Scientist: The target is shikimate dehydrogenase (NADP(+)) from Coriobacteriia: MSQKTEISGHTHLISLLGSPIRHSMSPATHNLSFEKLDVDSIYVVFDVKQDDLPDIIAAMKRMDGWDGSNVTMPCKQAIIPLLDGLSDSAELMGAVNVLKKEEDGRITGHNTDGTGMMQNIRNHGEEIEGKTITVLGPGGAGSAILVQAALDGAKKVHVFAREGGPSYTRATTLLPRVQEKTGAEMILHAFESKDEMAEAIAESDILINATPVGMGDSAGETPVPAELIKEGMAVADAVYHPRMTQILKDAEAKGCKIIGGIGMMIEQAATGEEIWYGVKMPTQEILDELFPEE

The starting minibinder is: MRFGEEFDDFSMEEPVQFYMIASELALADVDEDEAVAEFAKYYGDEDSPYARVFREFLKKVRKNPKKREKVRKDLKILERM

In silico complex, binder last:
């Protein structure tokens, strides 16, 4: 913890709500940011289950020094009925990862996972508006990504999920709602339909992996045959460990712009701080200090 | 670790926490049943889809010295701050 500003009775609180949370990088990330920005707040975790949320939210509403929270599994959906309003992305997602206590005492819910990937892509010189995008895996991260891509003005979004899986099922209702709200063409595909993948990627400006393939003991694996990746597209991966995943290696070999997932992780956190305090997180300094290259 | 359809609703931070907890238990000097019972405190009961994925991971890591070394290295990287 920083020694620059001592914790006092003036110090405010941002909390993480969910379970499990003991390995979350969010406390280290935000506390270092608050130190660098001279924001007199501390970020802590509360390991809570969704059944605990009504009591926790009621208590936090009464706490003058609580300014907001992050929310993670299993609370992202269960918390919504307890809130006073939702951002467009949170409403479309049906899931919240940020709470803000407004000046009037209302608690609003937001979703910054998708904005994190969109900003990560922009930081690499790519535009979202008017683009055709393929998103692999509409899980929690993938759903946030596809929703935000559409909200940010993507023309068409191809979404790949395993037919018969829970993400595929959720996507059958999610994608029409996103299309109605945004006007973006939203197309659901099964991973099992190999010709559809080749066609979707061939017309895409940006390919995004939002599956966990390539992480941990699936290192060296990829959700996409390398021959489908073409020069001139941008390829992003939500996986950030390893930093250089197999899909990114394949894309680099084809001359593509590659976009690592660590930027999504840090930019979603940065968006949270913008929501809570209107500040700009020093993202590169934090990456250099907390997530050095290996 | 393979994330099947049971994990499709995770953001990317959640799979990292899963992997770190699973890796800690795979390297611990406890038997398989004890490791699964401890894992289930976070991810449902011992017969859940999460527990099935964990059992496969545990066996794979404990059986293969190269995978144990990879898991140990990954944990050190992910725990450094």
């Amino acid at each position: 913890m920083s020694q620059k500003t001592e914790i006092s009775g003036h110090t405010h609180l941002i909390s993480l709500l969910g379970s499990p949370i003991r390995h979350s990088m969010s406390p280290a990330t935000h506390n270092l940011s608050f130190e660098k920005l001279d924001v007199d707040s501390i970020y802590v975790v509360f390991d809570v289950k969704q059944d605990d949320l009504p009591d926790i939210i009621a208590a936090m509403k009464r706490m003058d020094g609580w300014d907001g929270s992050n929310v993670t599994m299993p609370c992202k959906q269960a918390i919504i009925p307890l809130l006073d309003g939702l951002s467009d992305s949170a409403e479309l997602m049906g899931a919240v990862n940020v709470l803000k206590k407004e000046e009037d005492g209302r608690i609003t819910g937001h979703n910054t996972d998708g904005t994190g990937m969109m900003q990560n892509i922009r930081n690499h010189g790519e535009e979202i508006e008017g683009k055709t995008i393929t998103v692999l895996g509409p899980g929690g991260a993938g759903s946030a990504i596809l929703v935000q891509a559409a909200l940010d003005g993507a023309k068409k979004v191809h979404v790949f999920a395993r037919e018969g899986g829970p993400s595929y099922t959720r996507a059958t209702t999610l994608l029409p709602r996103v299309q109605e709200k945004t006007g973006a063409e939203m197309i659901l595909h099964a991973f099992e339909s190999k010709d559809e993948m080749a066609e979707a990627i061939a017309e895409s400006d940006i390919l995004i992996n939002a599956t966990p393939v390539g992480m941990g003991d699936s290192a060296g694996e990829t959700p996409v045959p390398a021959e489908l990746i073409k020069e001139g597209m941008a390829v992003a991966d939500a996986v950030y460990h390893p930093r250089m995943t197999q899909i990114l290696k394949d894309a680099e070999a084809k001359g593509c712009k590659i976009i690592g997932g660590i930027g999504m992780m840090i930019e979603q956190a940065a968006t949270g701080e913008e929501i809570w305090y209107g500040v700009k997180m020093p993202t590169q300094e934090i990456l250099d200090e907390l997530f050095p290259e290996e | 670790m393979r994330f099947g359809e049971e994990f499709d609703d995770f953001s990317m931070e959640e799979p990292v926490q899963f992997y770190m907890i699973a890796s800690e238990l795979a390297l611990a000097d406890v038997d398989e049943d004890e490791a699964v019972a401890e894992f289930a405190k976070y991810y449902g009961d011992e017969d859940s889809p999460y527990a099935r994925v964990f059992r496969e991971f545990l066996k794979k890591v404990r059986k293969n010295p190269k995978k144990r070394e990879k898991v140990r290295k990954d944990l050190k990287i992910l725990e450094r701050m």

All structures and binding outcomes here are computed predictions, not measurements.

What is the expected binding outcome of R2P/K60L/K67M? Binder Arg2 and Lys60 form salt bridges with target Glu221 and Asp217, respectively, and binder Lys67 grazes Asp217.

Colleague: Binding is predicted to be greatly diminished. The variant has no reliable placement on the target, so the cause is uncertain, though proline may restrict the binder's opening loop.

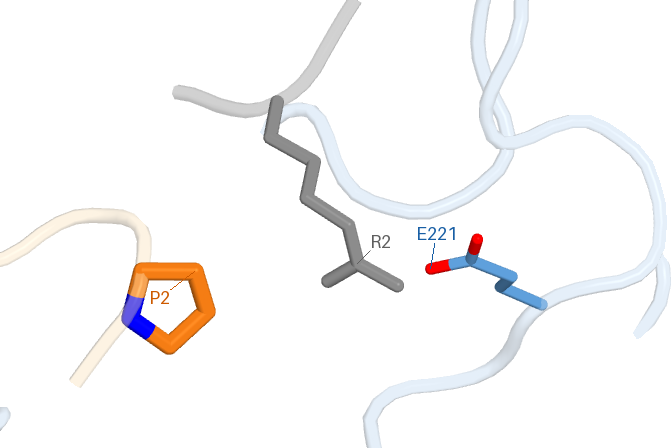
R2P is overlaid on the earlier pose near target Glu221, with the old side chain gray, the new one orange and target residues blue. These views use one predicted model apiece and draw its polar contacts as dashes; the text follows the consensus of the predictions, so the two can differ.

Scientist: Before I order Y42R/I77V/L78M, does it hurt binding? Binder Tyr42, in helix 2, rests against target Pro20 and Arg22 and hydrogen-bonds to the latter. Binder Ile77 and Leu78 touch target His241.

Colleague: Yes, predicted binding suffers. No dependable complex emerges, but an arginine beside target Arg22 could be repelled.

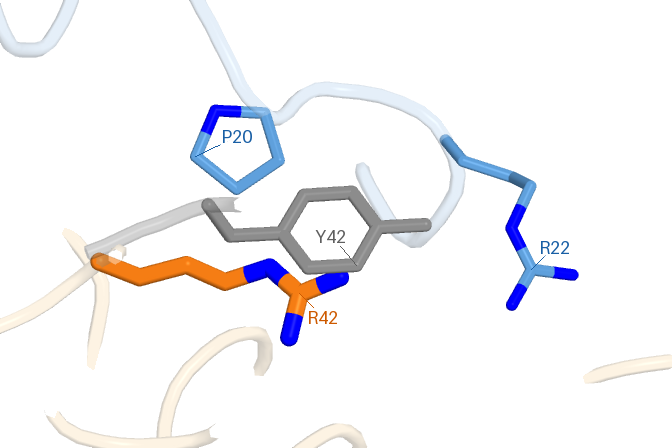
Y42R is shown with target Pro20 and Arg22.

Scientist: Would F10Q/K41W hurt how this binder sticks? Its loop residue Phe10 lies against target Met73 and makes backbone hydrogen bonds with Gly140 and Ala141. Binder Lys41 just reaches target Lys49.

Colleague: Yes, it's predicted to hurt. The new contacts are unresolved, although polar glutamine may replace a greasy ring poorly beside methionine.

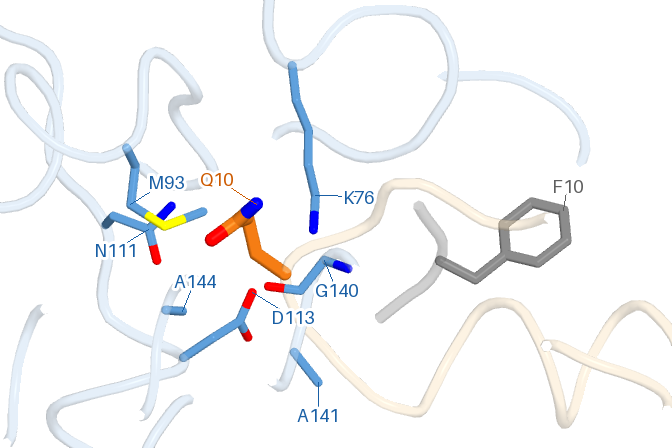
F10Q is overlaid on the earlier pose near target Lys76, Asp113, Gly140 and Ala141.

Scientist: What should I expect from E5D/Y19F/D74E? Binder Glu5 skims target Arg162 and Pro166, binder Tyr19 meets target Met215 and Gly216, and binder Asp74 touches and hydrogen-bonds to target His241.

Colleague: Predicted binding is weaker. All three substitutions are conservative, and without a trustworthy structure the contacts offer no explanation.

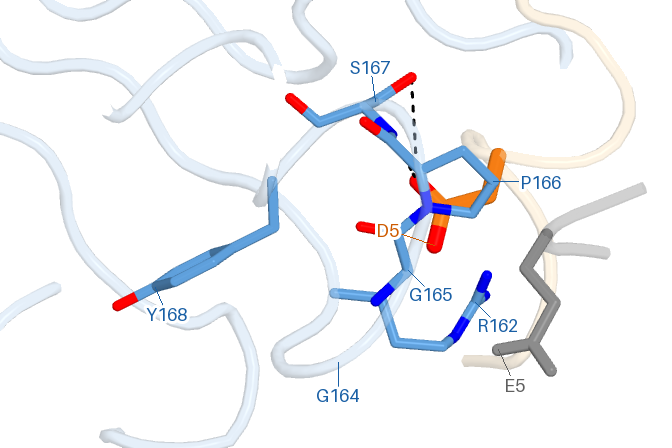
E5D is shown with target Arg162, Pro166 and Ser167.

Scientist: Before M20E/L78V goes on the order sheet, does it cost binding? Binder Met20, in helix 1, leans on target His23, and binder Leu78, in helix 4, on target His241.

Colleague: Yes, binding is expected to suffer. The binder's placement is uncertain, but both substitutions could remove nonpolar surface from beside those histidine rings.

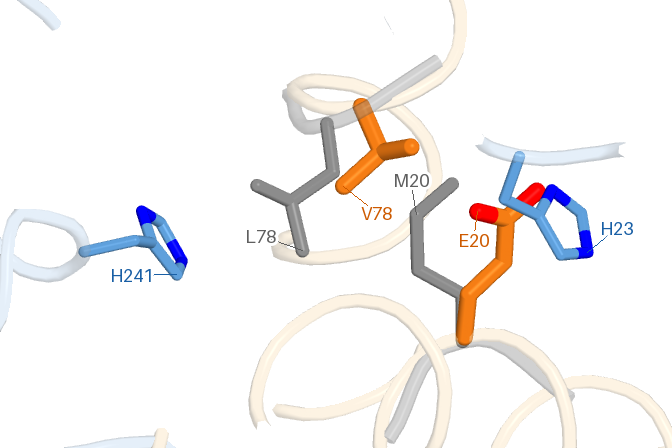
M20E/L78V is overlaid on the earlier pose beside target His23 and His241.

Scientist: Would E5D/E13P/K60E loosen the binder's hold? Its Glu5 brushes target Arg162 and Pro166, its Glu13 brushes target Ser24, Met25, Ser26 and Tyr240, and its Lys60 pairs with target Asp217.

Colleague: Yes, that's the prediction, so the starting design remains the best so far. No clear arrangement emerges. Proline might disturb helix 1, and the new glutamate might repel target Asp217.

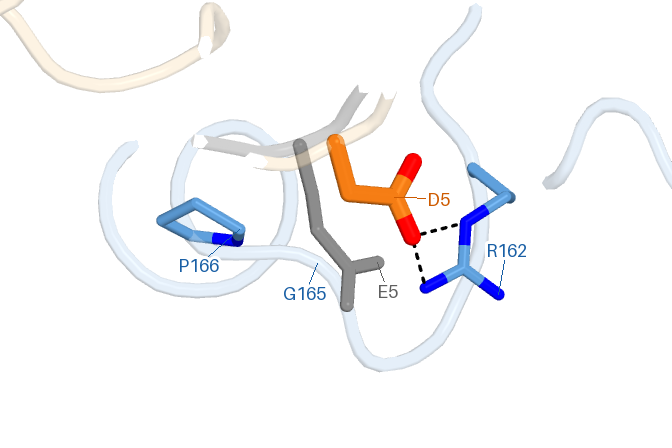
E5D is shown with target Arg162, Gly165 and Pro166.

Scientist: What is the expected outcome of Y42D/K63E? Binder Tyr42 contacts target Pro20 and Arg22, while binder Lys63, in helix 3, has no lasting target partner.

Colleague: Binding is predicted to improve greatly, and this becomes the best design so far. Binder Asp42 still touches Pro20 and forms a salt bridge with Arg22, while Glu63 makes no consistent contact. Charge pairing is a plausible reason and fits the earlier arginine result, though neither substitution is tested alone.

Elsewhere, binder Ser11 gains a hydrogen bond to target Asp113, while binder Glu24 and Lys60 lose their salt bridges.

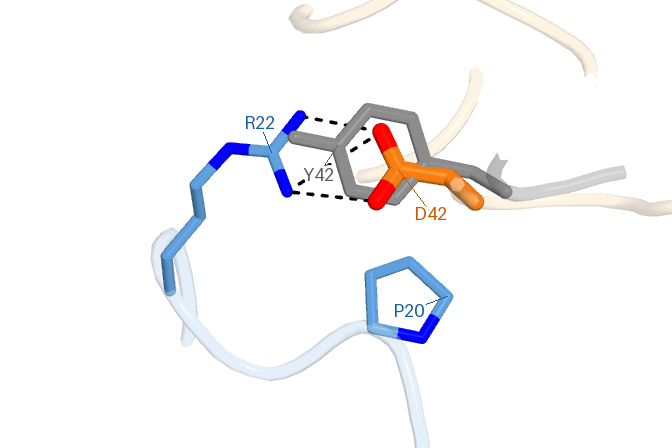
Y42D is shown with target Pro20 and Arg22.

Scientist: Before I order M1R/D8Y/I77T on that background, does it hurt? Binder Met1 now bonds through its backbone to target Asp217, binder Asp8 forms a salt bridge with target Arg170, and binder Ile77 touches target His241 and Glu294.

Colleague: Yes, predicted binding suffers badly. The binder shifts, and its Arg1 finds no stable partner. Its Tyr8 lies against Arg170 and makes a backbone bond to target Gly140, while its Thr77 keeps only His241. Binder Phe10 also leaves target Met73, so the damage may spread along the loop.

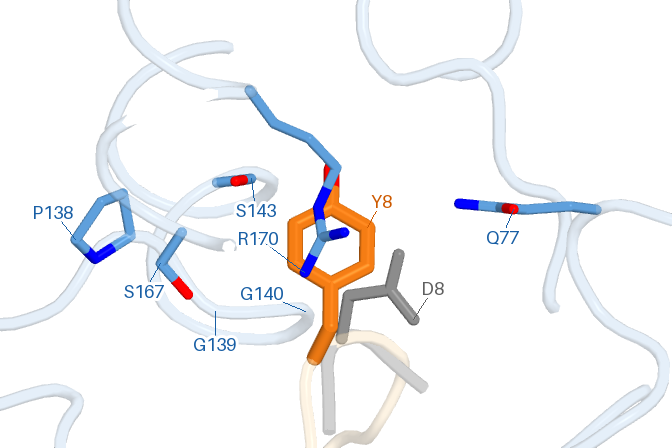
D8Y is shown with target Gly140, Ser167 and Arg170.

Scientist: Would E5Q/D42N/L78M hurt how it sticks? Binder Glu5 now hydrogen-bonds to the backbone of target Arg162 and Ser167 and touches Pro166. Binder Asp42 pairs with target Arg22, and binder Leu78 meets target His241.

Colleague: Yes, it's predicted to hurt a great deal, with no credible bound arrangement. Asparagine resembles aspartate but lacks its charge, which fits a preference for an acid facing Arg22. The other substitutions may contribute too.

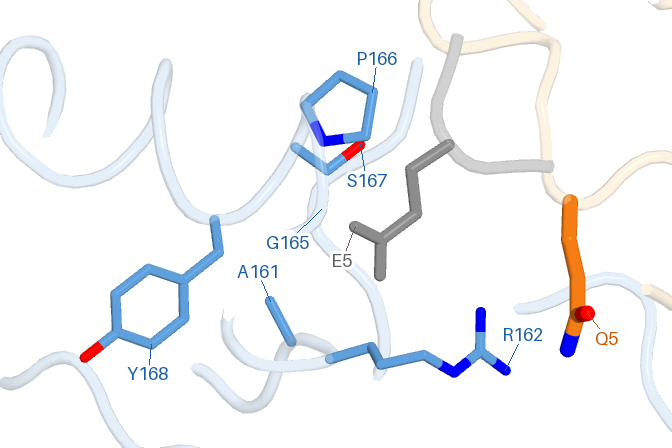
E5Q is overlaid on the earlier pose near target Arg162, Pro166 and Ser167.

Scientist: What outcome is expected for F3M/Y19M? Binder Phe3 covers target Pro212 and Met215. Binder Tyr19, in helix 1, touches target Gly216 and Asp217 and hydrogen-bonds to the latter's backbone.

Colleague: Binding is expected to diminish. Binder Met3 keeps only Pro212, and Met19 contacts target Met215 without that hydrogen bond. Flexible chains may fit this target loop less well than the aromatic rings do.

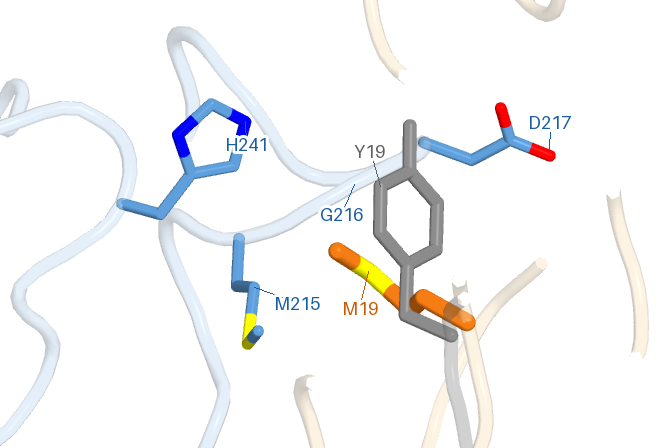
Y19M is shown with target Met215, Gly216 and Asp217.

Scientist: Before I list Y19F/F57Y for ordering, does it harm binding? Binder Tyr19 has those same contacts, and binder Phe57, in helix 3, rests against target Asp217.

Colleague: Yes, modelled binding drops. Binder Phe19 makes no persistent contact, and Tyr57 only grazes Asp217. Losing the hydroxyl at position 19 may matter, but this step doesn't separate that from adding one at 57.

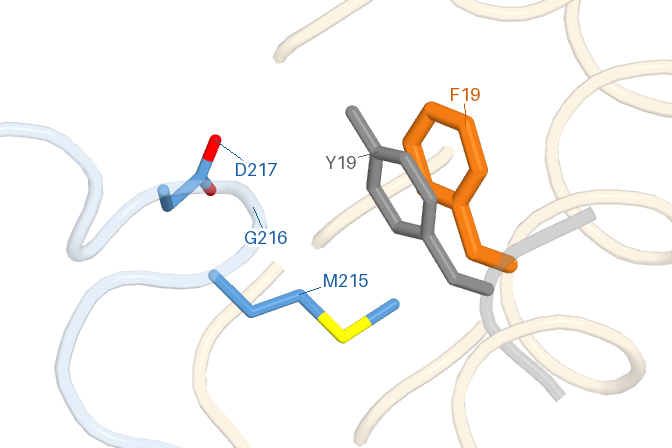
Y19F is shown with target Met215, Gly216 and Asp217.

Scientist: Would M1V/R2Y/P15L weaken the binder's grip? Its Met1 backbone bonds to target Asp217, its Arg2 pairs with target Glu221, and its Pro15, in helix 1, touches target Met215.

Colleague: No, it's actually predicted to help, and all three substitutions carry forward into the best design so far. Binder Val1 makes a backbone-to-backbone hydrogen bond with Asp217, and Tyr2 settles against the same residue, giving up the salt bridge. Binder Leu15 reaches both Pro212 and Met215 on the target. Fuller coverage of this loop may explain the gain, though no single substitution can take the credit.

Meanwhile, binder Asp9 replaces Asp8 as the charged partner of target Arg170.

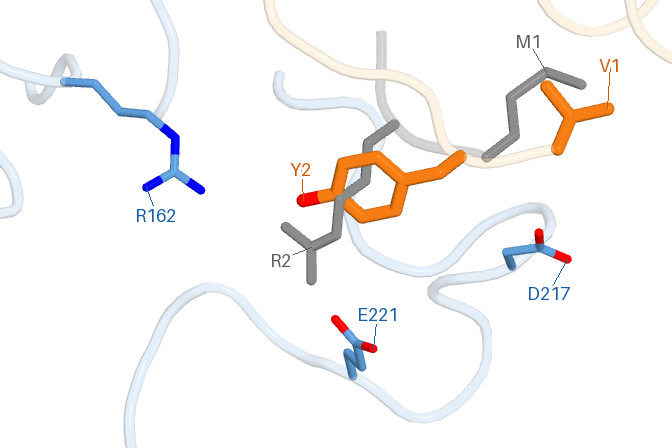
M1V/R2Y is shown with target Arg162, Asp217 and Glu221.

Scientist: What is the expected effect of F10Y/E14I/K41A? Binder Phe10 and Glu14 both touch target Met73. Glu14, in helix 1, also hydrogen-bonds to target Thr72 and the Met73 backbone and forms a salt bridge with Lys76. Binder Lys41 skims target Lys49.

Colleague: Binding is predicted to be much weaker. Binder Tyr10 and Ile14 still touch Met73, and Ala41 has no regular partner. Isoleucine cannot make glutamate's side-chain hydrogen bonds or salt bridge, which plausibly accounts for part of the loss.

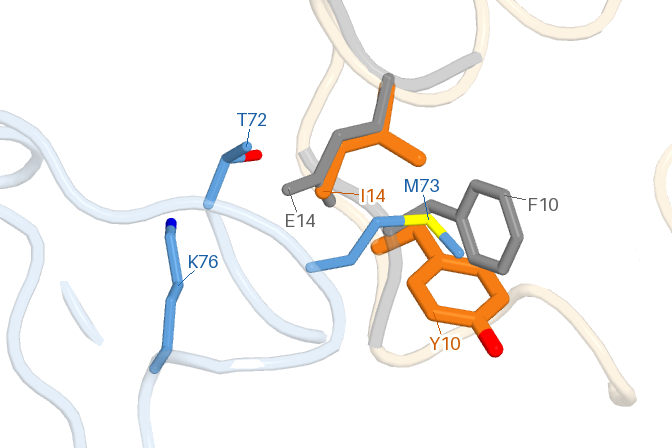
F10Y/E14I is shown with target Thr72, Met73 and Lys76.

Scientist: Before I order F10T/V16W, does it hurt? Binder Phe10 sits against target Met73, and binder Val16, in helix 1, against target Tyr240.

Colleague: Yes, computed binding falls sharply. Binder Thr10 makes a backbone bond to target Gly140 but loses Met73. Binder Trp16 turns to target Met215 and His241, and binder Met12 and Glu13 also lose Tyr240. Threonine may be too small for its site and tryptophan too bulky.

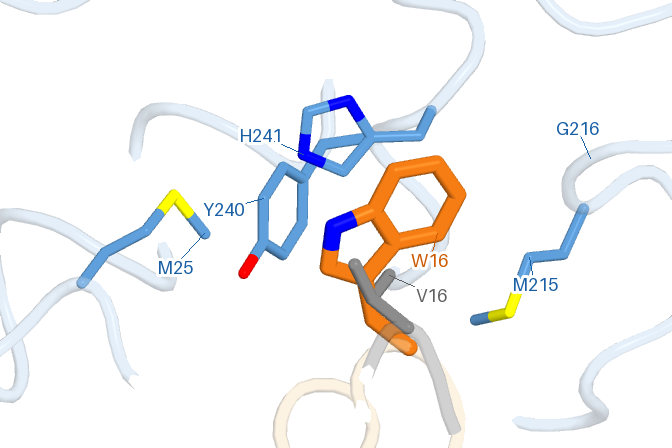
V16W is shown with target Met215, Tyr240 and His241.

Scientist: Would V1Y/Y43M/M81W hurt how it sticks? Binder Val1 bonds through its backbone to target Asp217, binder Tyr43 spans target Pro20 and Met73, and the binder's terminal Met81 touches target Met25 and Phe291.

Colleague: Yes, it's predicted to hurt severely. Binder Tyr1 trades the Asp217 bonds for contact with target Pro212 and Val213. Binder Met43 keeps both partners, and Trp81 adds target Tyr240, His241, Arg243 and Ile262. The lost hydrogen bonds may outweigh the broader packing, but the contacts don't settle it.

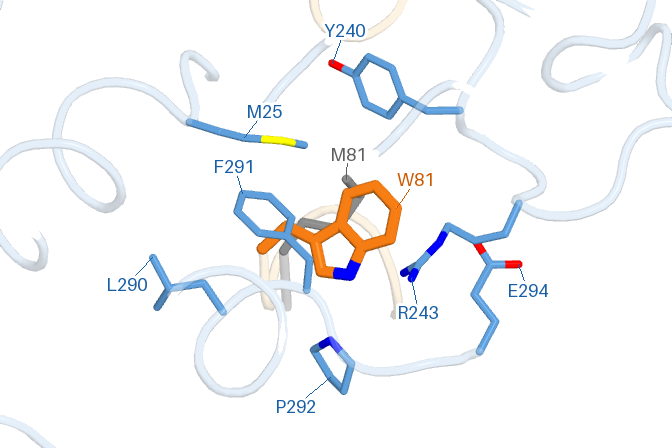
M81W is shown with target Met25, Tyr240, Arg243 and Phe291.

Scientist: Which design is best overall?

Colleague: The one carrying M1V/R2Y/P15L/Y42D/K63E, with a confidently modelled interface and much better predicted binding than the start: VYFGEEFDDFSMEELVQFYMIASELALADVDEDEAVAEFAKDYGDEDSPYARVFREFLKKVRENPKKREKVRKDLKILERM

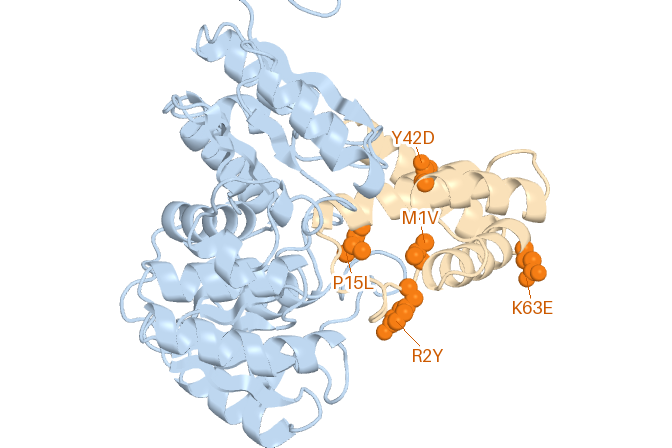
The final complex shows the target in pale blue and the binder in pale orange, with side chains that differ from the start as orange spheres.

Scientist: What does this target want from a binder?

Colleague: The predictions favor acids facing its basic residues: binder Asp42 at target Arg22, Glu14 at Lys76, and Asp9 at Arg170. They also favor backbone hydrogen bonds from binder Val1 and Asp8 to target Asp217 and Gly140, respectively.

For packing, they favor binder Phe3 and Leu15 over target Pro212 and Met215, binder Phe10 on target Met73, and a compact binder Val16 on target Tyr240. Nonpolar binder residues at 20 and 21 cover target His23, and those at 77 and 78 cover target His241. Binder Met12, packed by target Ala238 and Val239, and binder Gln17, bonded to the target backbone from Pro20 to His23, also carry the interface but are never varied.

Because the substitutions come in groups, each preference is an inference. With that caution, the predictions argue against an arginine or amide at binder position 42, losing the acid at 14, replacing Phe10 or Tyr19, and adding bulk at 1 or 16.